Interviewer: The target is a peptidylprolyl isomerase from Cafeteria roenbergensis: MAAAASGAAGAAATPREGAAKPDASGSEPADEGVTMETLHPGDATSYPKDGMTVRVHYETMIEGENLKIDSSRDRKVPLEFRVGLGQVIPGLDVAMKRMSRGQRAKLTIPAAMAYGARGYPPIIPPGAALVMDVELISFA

The starting design is a 63-residue minibinder: NEELEEAKRQIQNFVHLLQINWQELQSGRLSGEEFEALHEKSAKEAQKYYSRYKELLAKEAAQ

The two are predicted to dock like this:
């Protein structure tokens, strides 16, 4: 879920250039403090770009808590959104461009790239970092 | 525990509704004022289930 913490609707997502596109096991920096650990490799050749529509399965937890606060898998419906348009939290937007088709990864997303200082209490505390298990199913 | 599972389900429902309403806000189909009103309503409901979840979890840990 994209947070309204920034309130800067019209700005294009501007992840920093130079981030590696890891698809190997182990944790790698993704962008802007987001880290990515590959759980299952993707094709390592096909990566979504800004404006493309992606379909993902994901599960979200607050870092340090053992409670799944959101899950497309429990709903049995993939999440579909356009990359880079602020339709989801910034951390997920930037991670999509670093994931290849079919890849499943564990993301750690700092609050600034998630729901920010505001949060959405009681479920999402102010300043909460997230852990997400994301699978990039397809994109066009 | 049925009651625990229901609380978990309602917690996820809150986050999912937040995502839906955020997307409606970004598309222009909701105003900021409408978004905040819907969120406040959803958050009040979620508080009930979150409190119950924490209570039930504490009871299990004490077993």
């Amino acid at each position: 879920m994209a947070a309204a913490a920034s309130g800067a609707a019209g700005a294009a997502a501007t992840p920093r250039e130079g981030a590696a596109k890891p698809d190997a096991s182990g944790s790698e920096p993704a962008d802007e403090g987001v880290t990515m650990e590959t759980l299952h490799p993707g094709d390592a050749t096909s990566y979504p770009k800004d404006g493309m529509t992606v379909r993902v399965h994901y599960e979200t937890m607050i870092e340090g808590e053992n409670l799944k606060i959101d899950s497309s898998r429990d709903r049995k419906v993939p999440l579909e959104f356009r990359v880079g348009l602020g339709q989801v939290i910034p951390g997920l937007d930037v991670a999509m461009k670093r994931m290849s088709r079919g890849q499943r990864a564990k993301l750690t997303i700092p609050a600034a790239m998630a729901y920010g200082a505001r949060g959405y209490p009681p479920i999402i505390p102010p300043g909460a970092a997230l852990v997400m298990d994301v699978e990039l199913i397809s994109f066009a | 525990n049925e009651e625990l599972e229901e609380a978990k389900r309602q917690i996820q429902n809150f986050v999912h509704l937040l995502q839906i309403n955020w997307q409606e806000l970004q598309s222009g189909r909701l105003s900021g004022e409408e978004f905040e009103a819907l969120h406040e309503k959803s958050a009040k409901e979620a508080q009930k289930y979150y409190s119950r979840y924490k209570e039930l979890l504490a009871k299990e840990a004490a077993q």

How does it sit?

Designer: All structures and outcomes here come from computation, not measurement. The binder presents two helices. On the first, I11 and V15 lie against the target's I69, while Q12 hydrogen-bonds to the target's D74. Both helices meet the target loop carrying Y120, P122 and I123, and binder E36 forms a salt bridge with target R118.

Interviewer: What does L18N/W22L/H39F do, across both helices?

Designer: The modelled interface deteriorates sharply. L18 and H39 originally touch the target's Y120, and W22 its A4. The variant has no reliable placement, so its contacts are unknown and no single swap can be blamed.

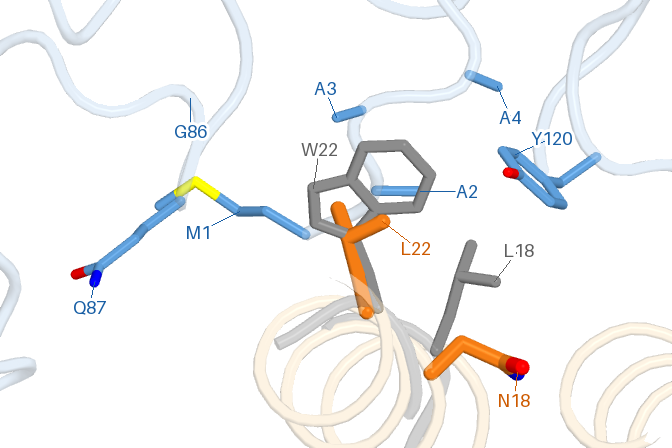
W22L and L18N near target A4, Q87 and Y120, with old side chains gray, new ones orange and target residues blue. These views use one predicted model apiece and draw its polar contacts as dashes; some don't hold up in repeat predictions, and the text doesn't count them.

Interviewer: And L18H/Q26K on the first helix, with Y50A on the second?

Designer: Predicted affinity is higher, making this the running best. H18 keeps leucine's contact with target Y120, K26 settles against target G86, which glutamine only grazed, and A50 retains target P122 but loses I123. Binder Q19 and Q23 also gain hydrogen bonds to the backbone of target Q87 and E80, respectively. That extra anchoring may explain the gain, though the swaps share the credit.

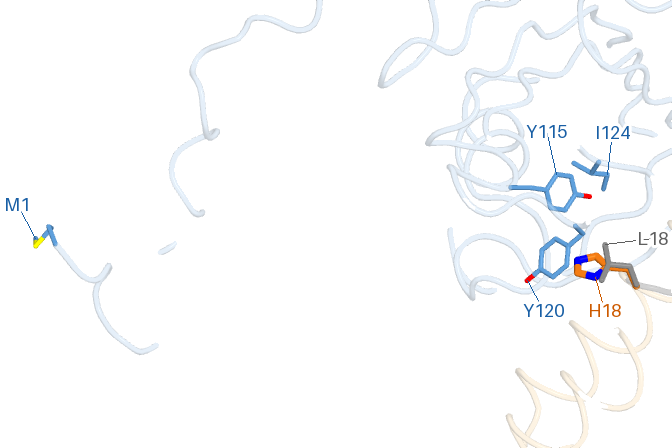
L18H beside target Y115, Y120 and I124.

Interviewer: What about I11V/A43E, one on each helix?

Designer: It is predicted to destabilize the complex severely. I11 spans the target's L67, I69 and I123, whereas the shorter valine misses L67. Position 43 only brushes the target's prolines, before and after. The binder shifts, plausibly because a hydrophobic patch is underfilled or a new charge is poorly accommodated.

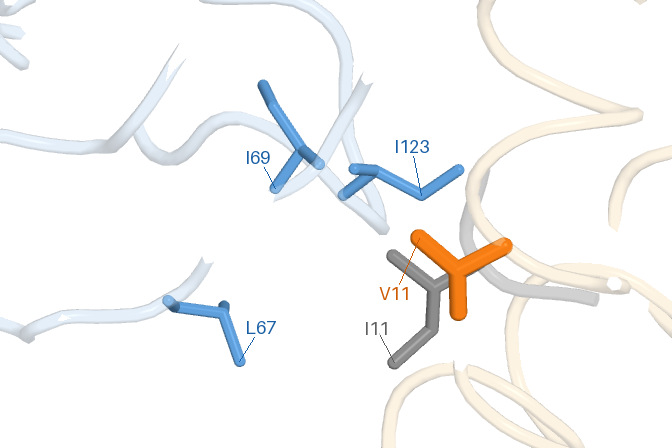
I11V among target L67, I69 and I123.

Interviewer: How does Q19Y fare on the first helix?

Designer: The predicted effect is strongly negative. Q19 hydrogen-bonds to the backbone of target Q87, and with tyrosine no dependable binding mode emerges. A bulky ring probably cannot reproduce the flexible amide's interaction.

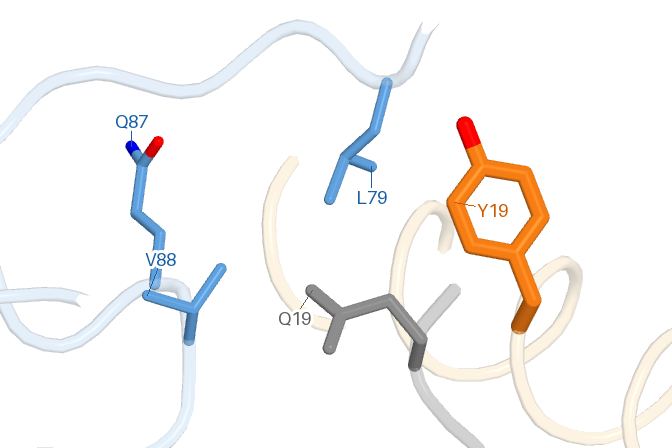
Q19Y near target L79, Q87 and V88.

Interviewer: Suppose the swaps are H18N/E36Q.

Designer: Predicted affinity is much lower. N18 still touches target Y120 and adds a hydrogen bond to it, but neutral Q36 loses the salt bridge to target R118. The new bond apparently cannot offset losing the charge pair, the ring at 18, or both.

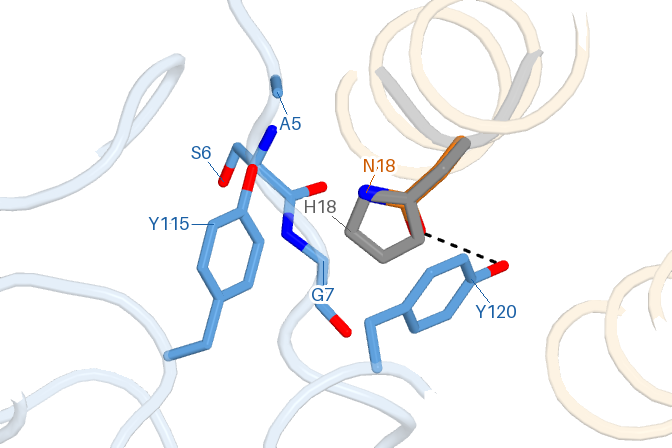
H18N by target Y115 and Y120, with the old binder laid onto the new pose.

Interviewer: What happens with H16E on the first helix?

Designer: The modelled interface deteriorates badly. H16 rests against target R75, so glutamate might seem a natural partner, yet the variant cannot be placed with confidence. Repulsion from the target's nearby D70 is one possibility, but the contacts don't settle it.

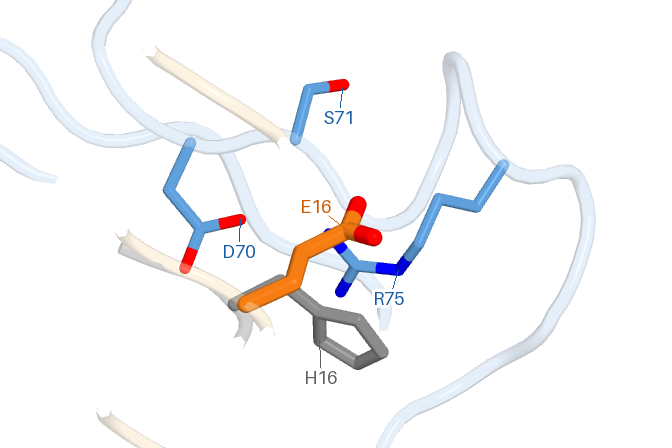
H16E near target D70, S71 and R75, with the variant laid onto the earlier pose.

Interviewer: And Q47E on the second helix?

Designer: Predicted affinity is essentially unchanged, and the running best stands. Both side chains lie against target P122, suggesting that this contact depends on their similar shape more than on charge.

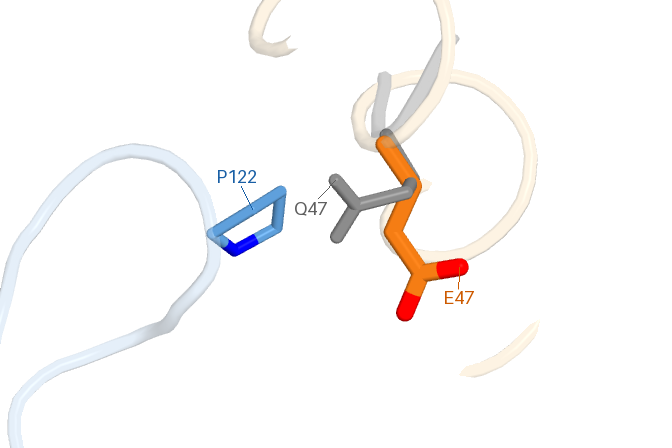
Q47E beside target P122.

Interviewer: What comes of H18W/A50Y?

Designer: The modelled interface improves, and both swaps carry forward. Where histidine meets only target Y120, tryptophan also reaches Y115. The restored Y50 covers target I123 as well as P122. Larger rings plausibly bury more of this hydrophobic surface, although their separate contributions are unknown.

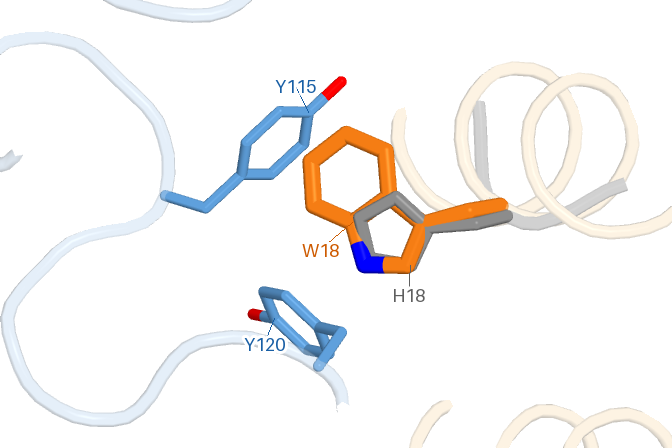
H18W with target Y115 and Y120.

Interviewer: How about Q12S/V15Y, a turn apart on the first helix?

Designer: The predicted effect is heavily negative. Serine loses Q12's hydrogen bond to target D74 and only skims the surface. Y15 keeps valine's contacts, adds target I124 and hydrogen-bonds to target Y115, but the binder moves, and its Q19 and W22 lose their bonds to the target backbone. The ring may be too large for this site.

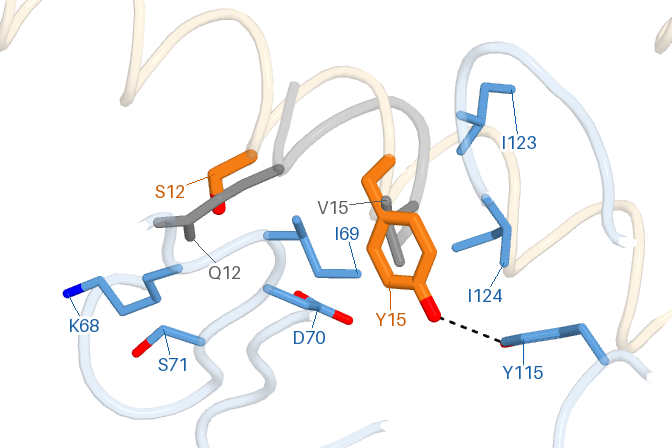
V15Y and Q12S amid target I69, D70, Y115, I123 and I124.

Interviewer: What does Q12T/W18I give?

Designer: Much lower predicted affinity. Threonine stays against target I69 and D70 but lacks glutamine's bond to D74. Isoleucine keeps target Y120 and gives up tryptophan's contact with Y115. Binder Q23 also loses its backbone bond. Both replacements seem to lack the necessary reach.

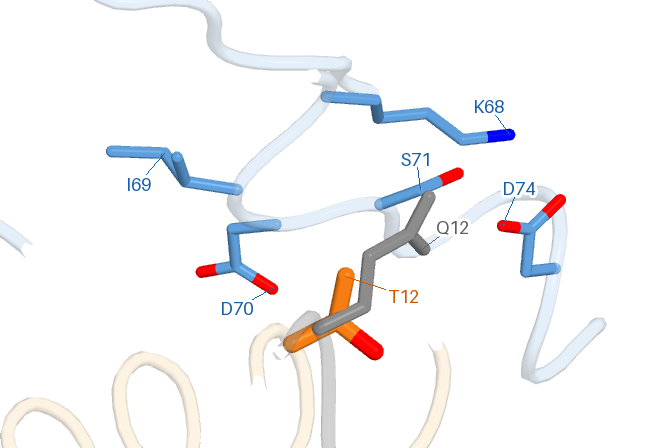
Q12T near target I69, D70 and D74.

Interviewer: Take K8D/F35Y, one on each helix.

Designer: That pair is predicted to destabilize the complex greatly. Beforehand, K8 grazes target L67 and F35 touches target Y120. Afterwards there is no trustworthy arrangement to inspect, so the contacts cannot say whether the charge reversal or the added hydroxyl is responsible.

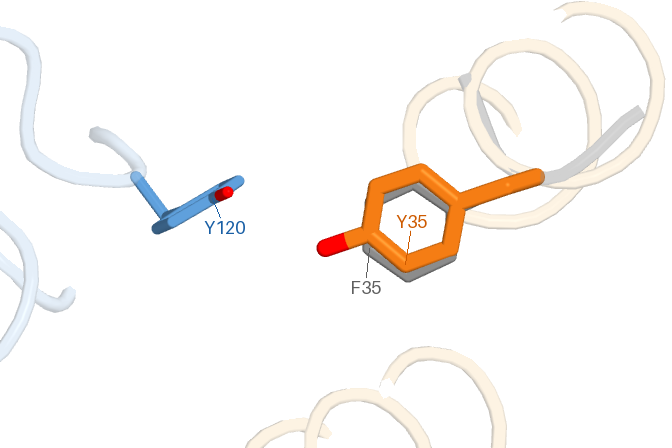
F35Y near target Y120, with the variant laid onto the earlier pose.

Interviewer: What about F14L on the first helix?

Designer: The predicted effect is neutral, so F14 stays. In the running best it has no persistent target contact, and leucine only brushes target Y120 and I123. Although the binder shifts, this position seems to contribute little directly.

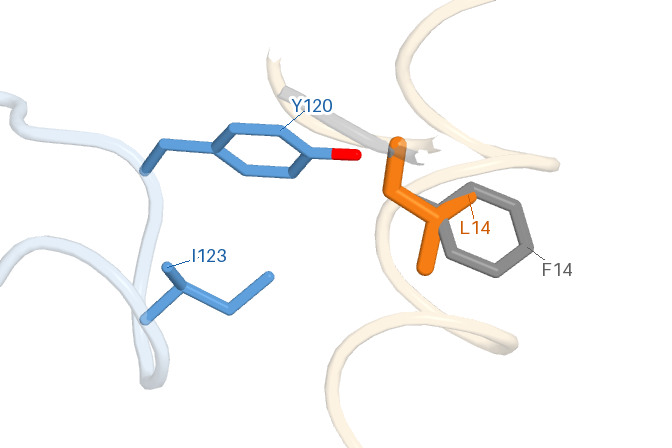
F14L beside target Y120 and I123.

Interviewer: And Q12R/Q19E/Q23R, all along that helix?

Designer: The modelled interface deteriorates greatly. R12 turns the hydrogen bond with target D74 into a salt bridge, but approaches the target's positive K68. E19 sits near the target's negative D70, and R23 makes only glancing contact. The bonds from both positions to the target backbone disappear and the binder moves. Those losses and the repulsions probably outweigh the bridge.

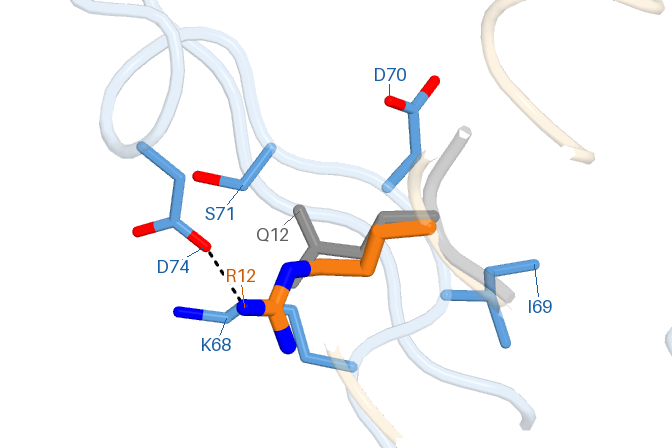
Q12R among target K68, D70 and D74.

Interviewer: What does H39Y do on the second helix?

Designer: It is predicted to stabilize the complex and becomes the running best. Tyrosine keeps histidine's contact with target Y120, extends to R118 and hydrogen-bonds to the backbone of G119. Binder E40 also gains a salt bridge with target R118. A longer ring with a polar tip appears well matched to this loop.

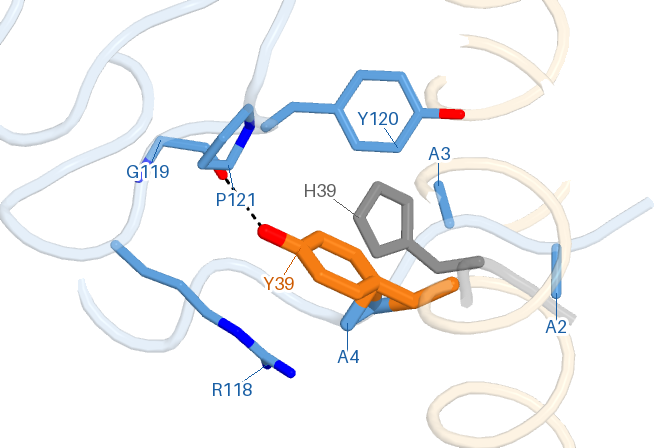
H39Y by target R118, G119 and Y120, with the old binder laid onto the new pose.

Interviewer: How does I11L/E36R/Y50L turn out?

Designer: Predicted affinity is far lower, with no credible placement. The swaps alter I11's fit against target L67, I69 and I123 and remove Y50's ring from target P122 and I123. They also make target R118's acidic partner positive. Repulsion is a reasonable suspect, but it isn't isolated.

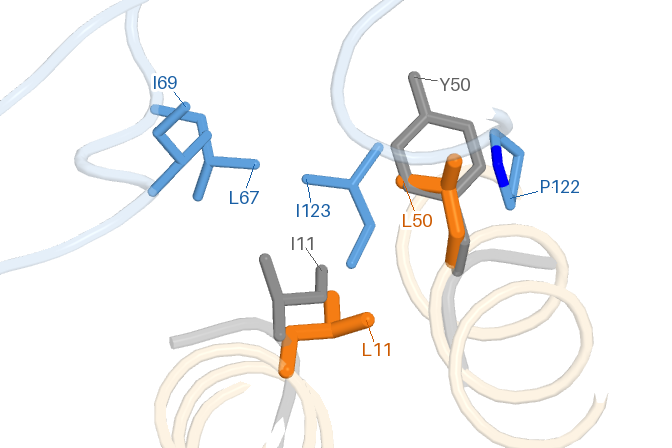
I11L and Y50L near target L67, I69, P122 and I123, with the variant laid onto the earlier pose.

Interviewer: And E36G/K41F/A46R, all on the second helix?

Designer: The predicted effect is severely negative, and the binding mode becomes uncertain. Glycine cannot keep E36's bridge to target R118 and tends to weaken helices. Arginine may crowd the spot where little A46 meets target I123. K41 has no lasting target contact to lose.

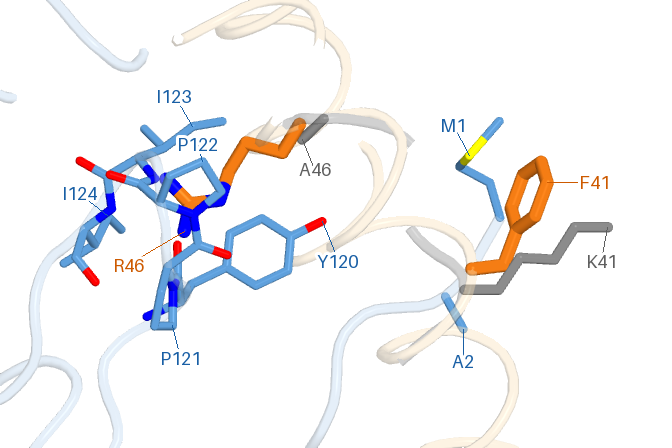
A46R and K41F with target residues Y120 to I124, the variant laid onto the earlier pose.

Interviewer: What about Q19E by itself?

Designer: Alone, it is predicted to destabilize the complex substantially. Glutamine's amide can donate a hydrogen bond to the backbone of target Q87, whereas glutamate cannot and ends up near target D70. The binder shifts, and its I11 loses target I69. Here, unlike at 47, the same small chemical change seems to cost a bond and add repulsion.

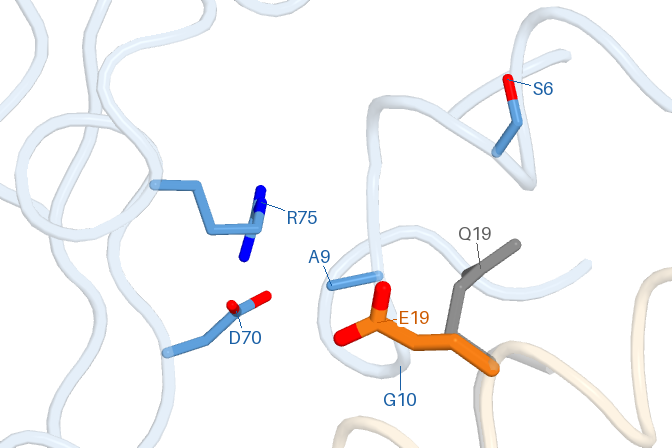
Q19E near target D70 and R75, with the old binder laid onto the new pose.

Interviewer: How does F35L/E45I/Q47Y fare on the second helix?

Designer: The modelled interface deteriorates drastically, leaving no convincing orientation. Of the original residues, only Q47 steadily touches the target in the running best, at P122. Tyrosine might be too bulky there, but the contacts offer no clear explanation.

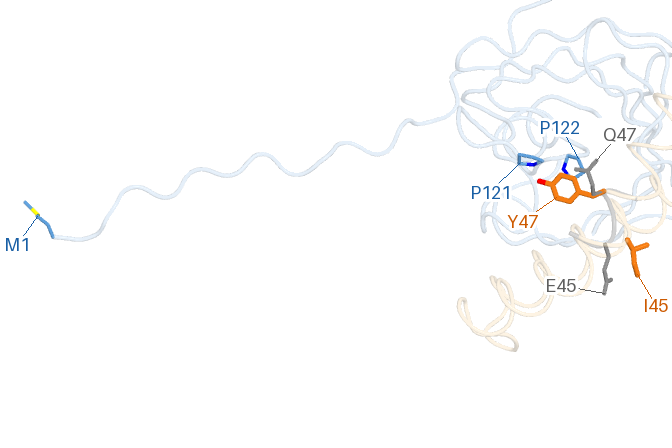
Q47Y and E45I with target P121 and P122.

Interviewer: And Q12R/F35H/Y39R?

Designer: Predicted affinity is lower. R12 again bridges to target D74, and position 35 stays out of steady contact. R39 preserves tyrosine's contacts, including the backbone bond, but puts a positive charge beside target R118. Binder E40 loses its bridge to that arginine, and W18 loses target Y115. Charge repulsion may contribute, though the swaps aren't separated.

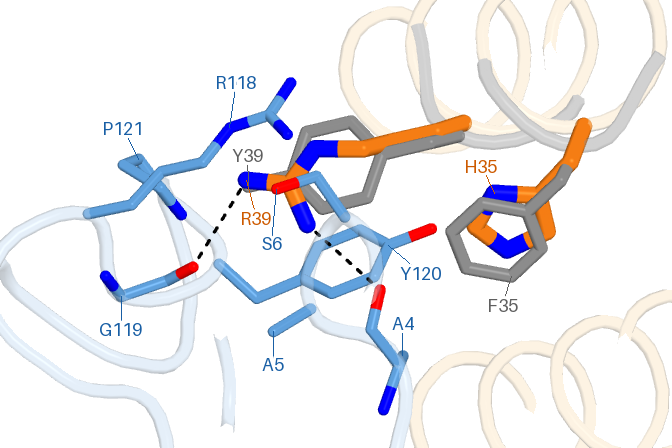
Y39R and F35H with target R118, G119 and Y120.

Interviewer: Which design comes out best overall?

Designer: The one that differs from the start by L18W/Q26K/H39Y. Its predicted affinity is far higher, and its modelled interface is a confident one. Its sequence is: NEELEEAKRQIQNFVHLWQINWQELKSGRLSGEEFEALYEKSAKEAQKYYSRYKELLAKEAAQ

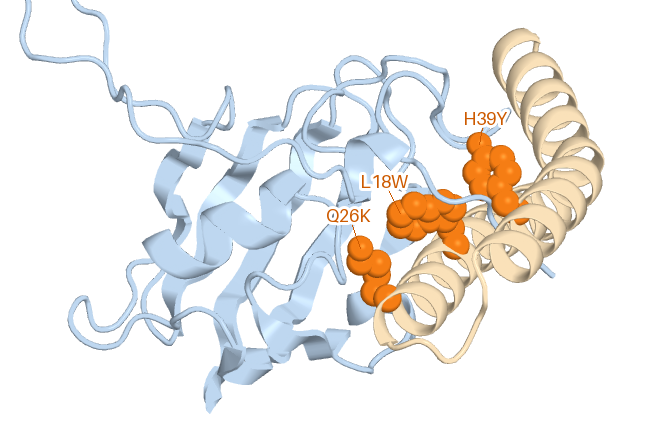
The whole final complex, with the target pale blue, the binder pale orange and side chains that differ from the start as orange spheres.

Interviewer: So what does this target want from a binder?

Designer: The predictions favor branched hydrophobic side chains at binder positions 11 and 15, against the target's I69 and I123, and large aromatics around its tyrosine-bearing loop. W18 spans target Y115 and Y120, Y39 reaches the target's G119 backbone, and Y50 covers target P122 and I123, although alanine at 50 also appears in an improved variant.

They also favor neutral glutamines at 12, 19 and 23, hydrogen-bonding to target D74 and the backbone of Q87 and E80. Histidine suits 16, beside target R75, while W22 and K26 meet target G86 and Q87. Glutamates at 36 and 40 complement target R118. Leucine at 14 and glutamate at 47 are tolerated.

The clearest swaps to avoid, each tested alone, are glutamate at 16 and glutamate or tyrosine at 19. Combined variants also argue, less directly, against shortening 11, 12 or 18, enlarging 15 or 46, removing the acid at 36, or placing positive charge beside the target's R118.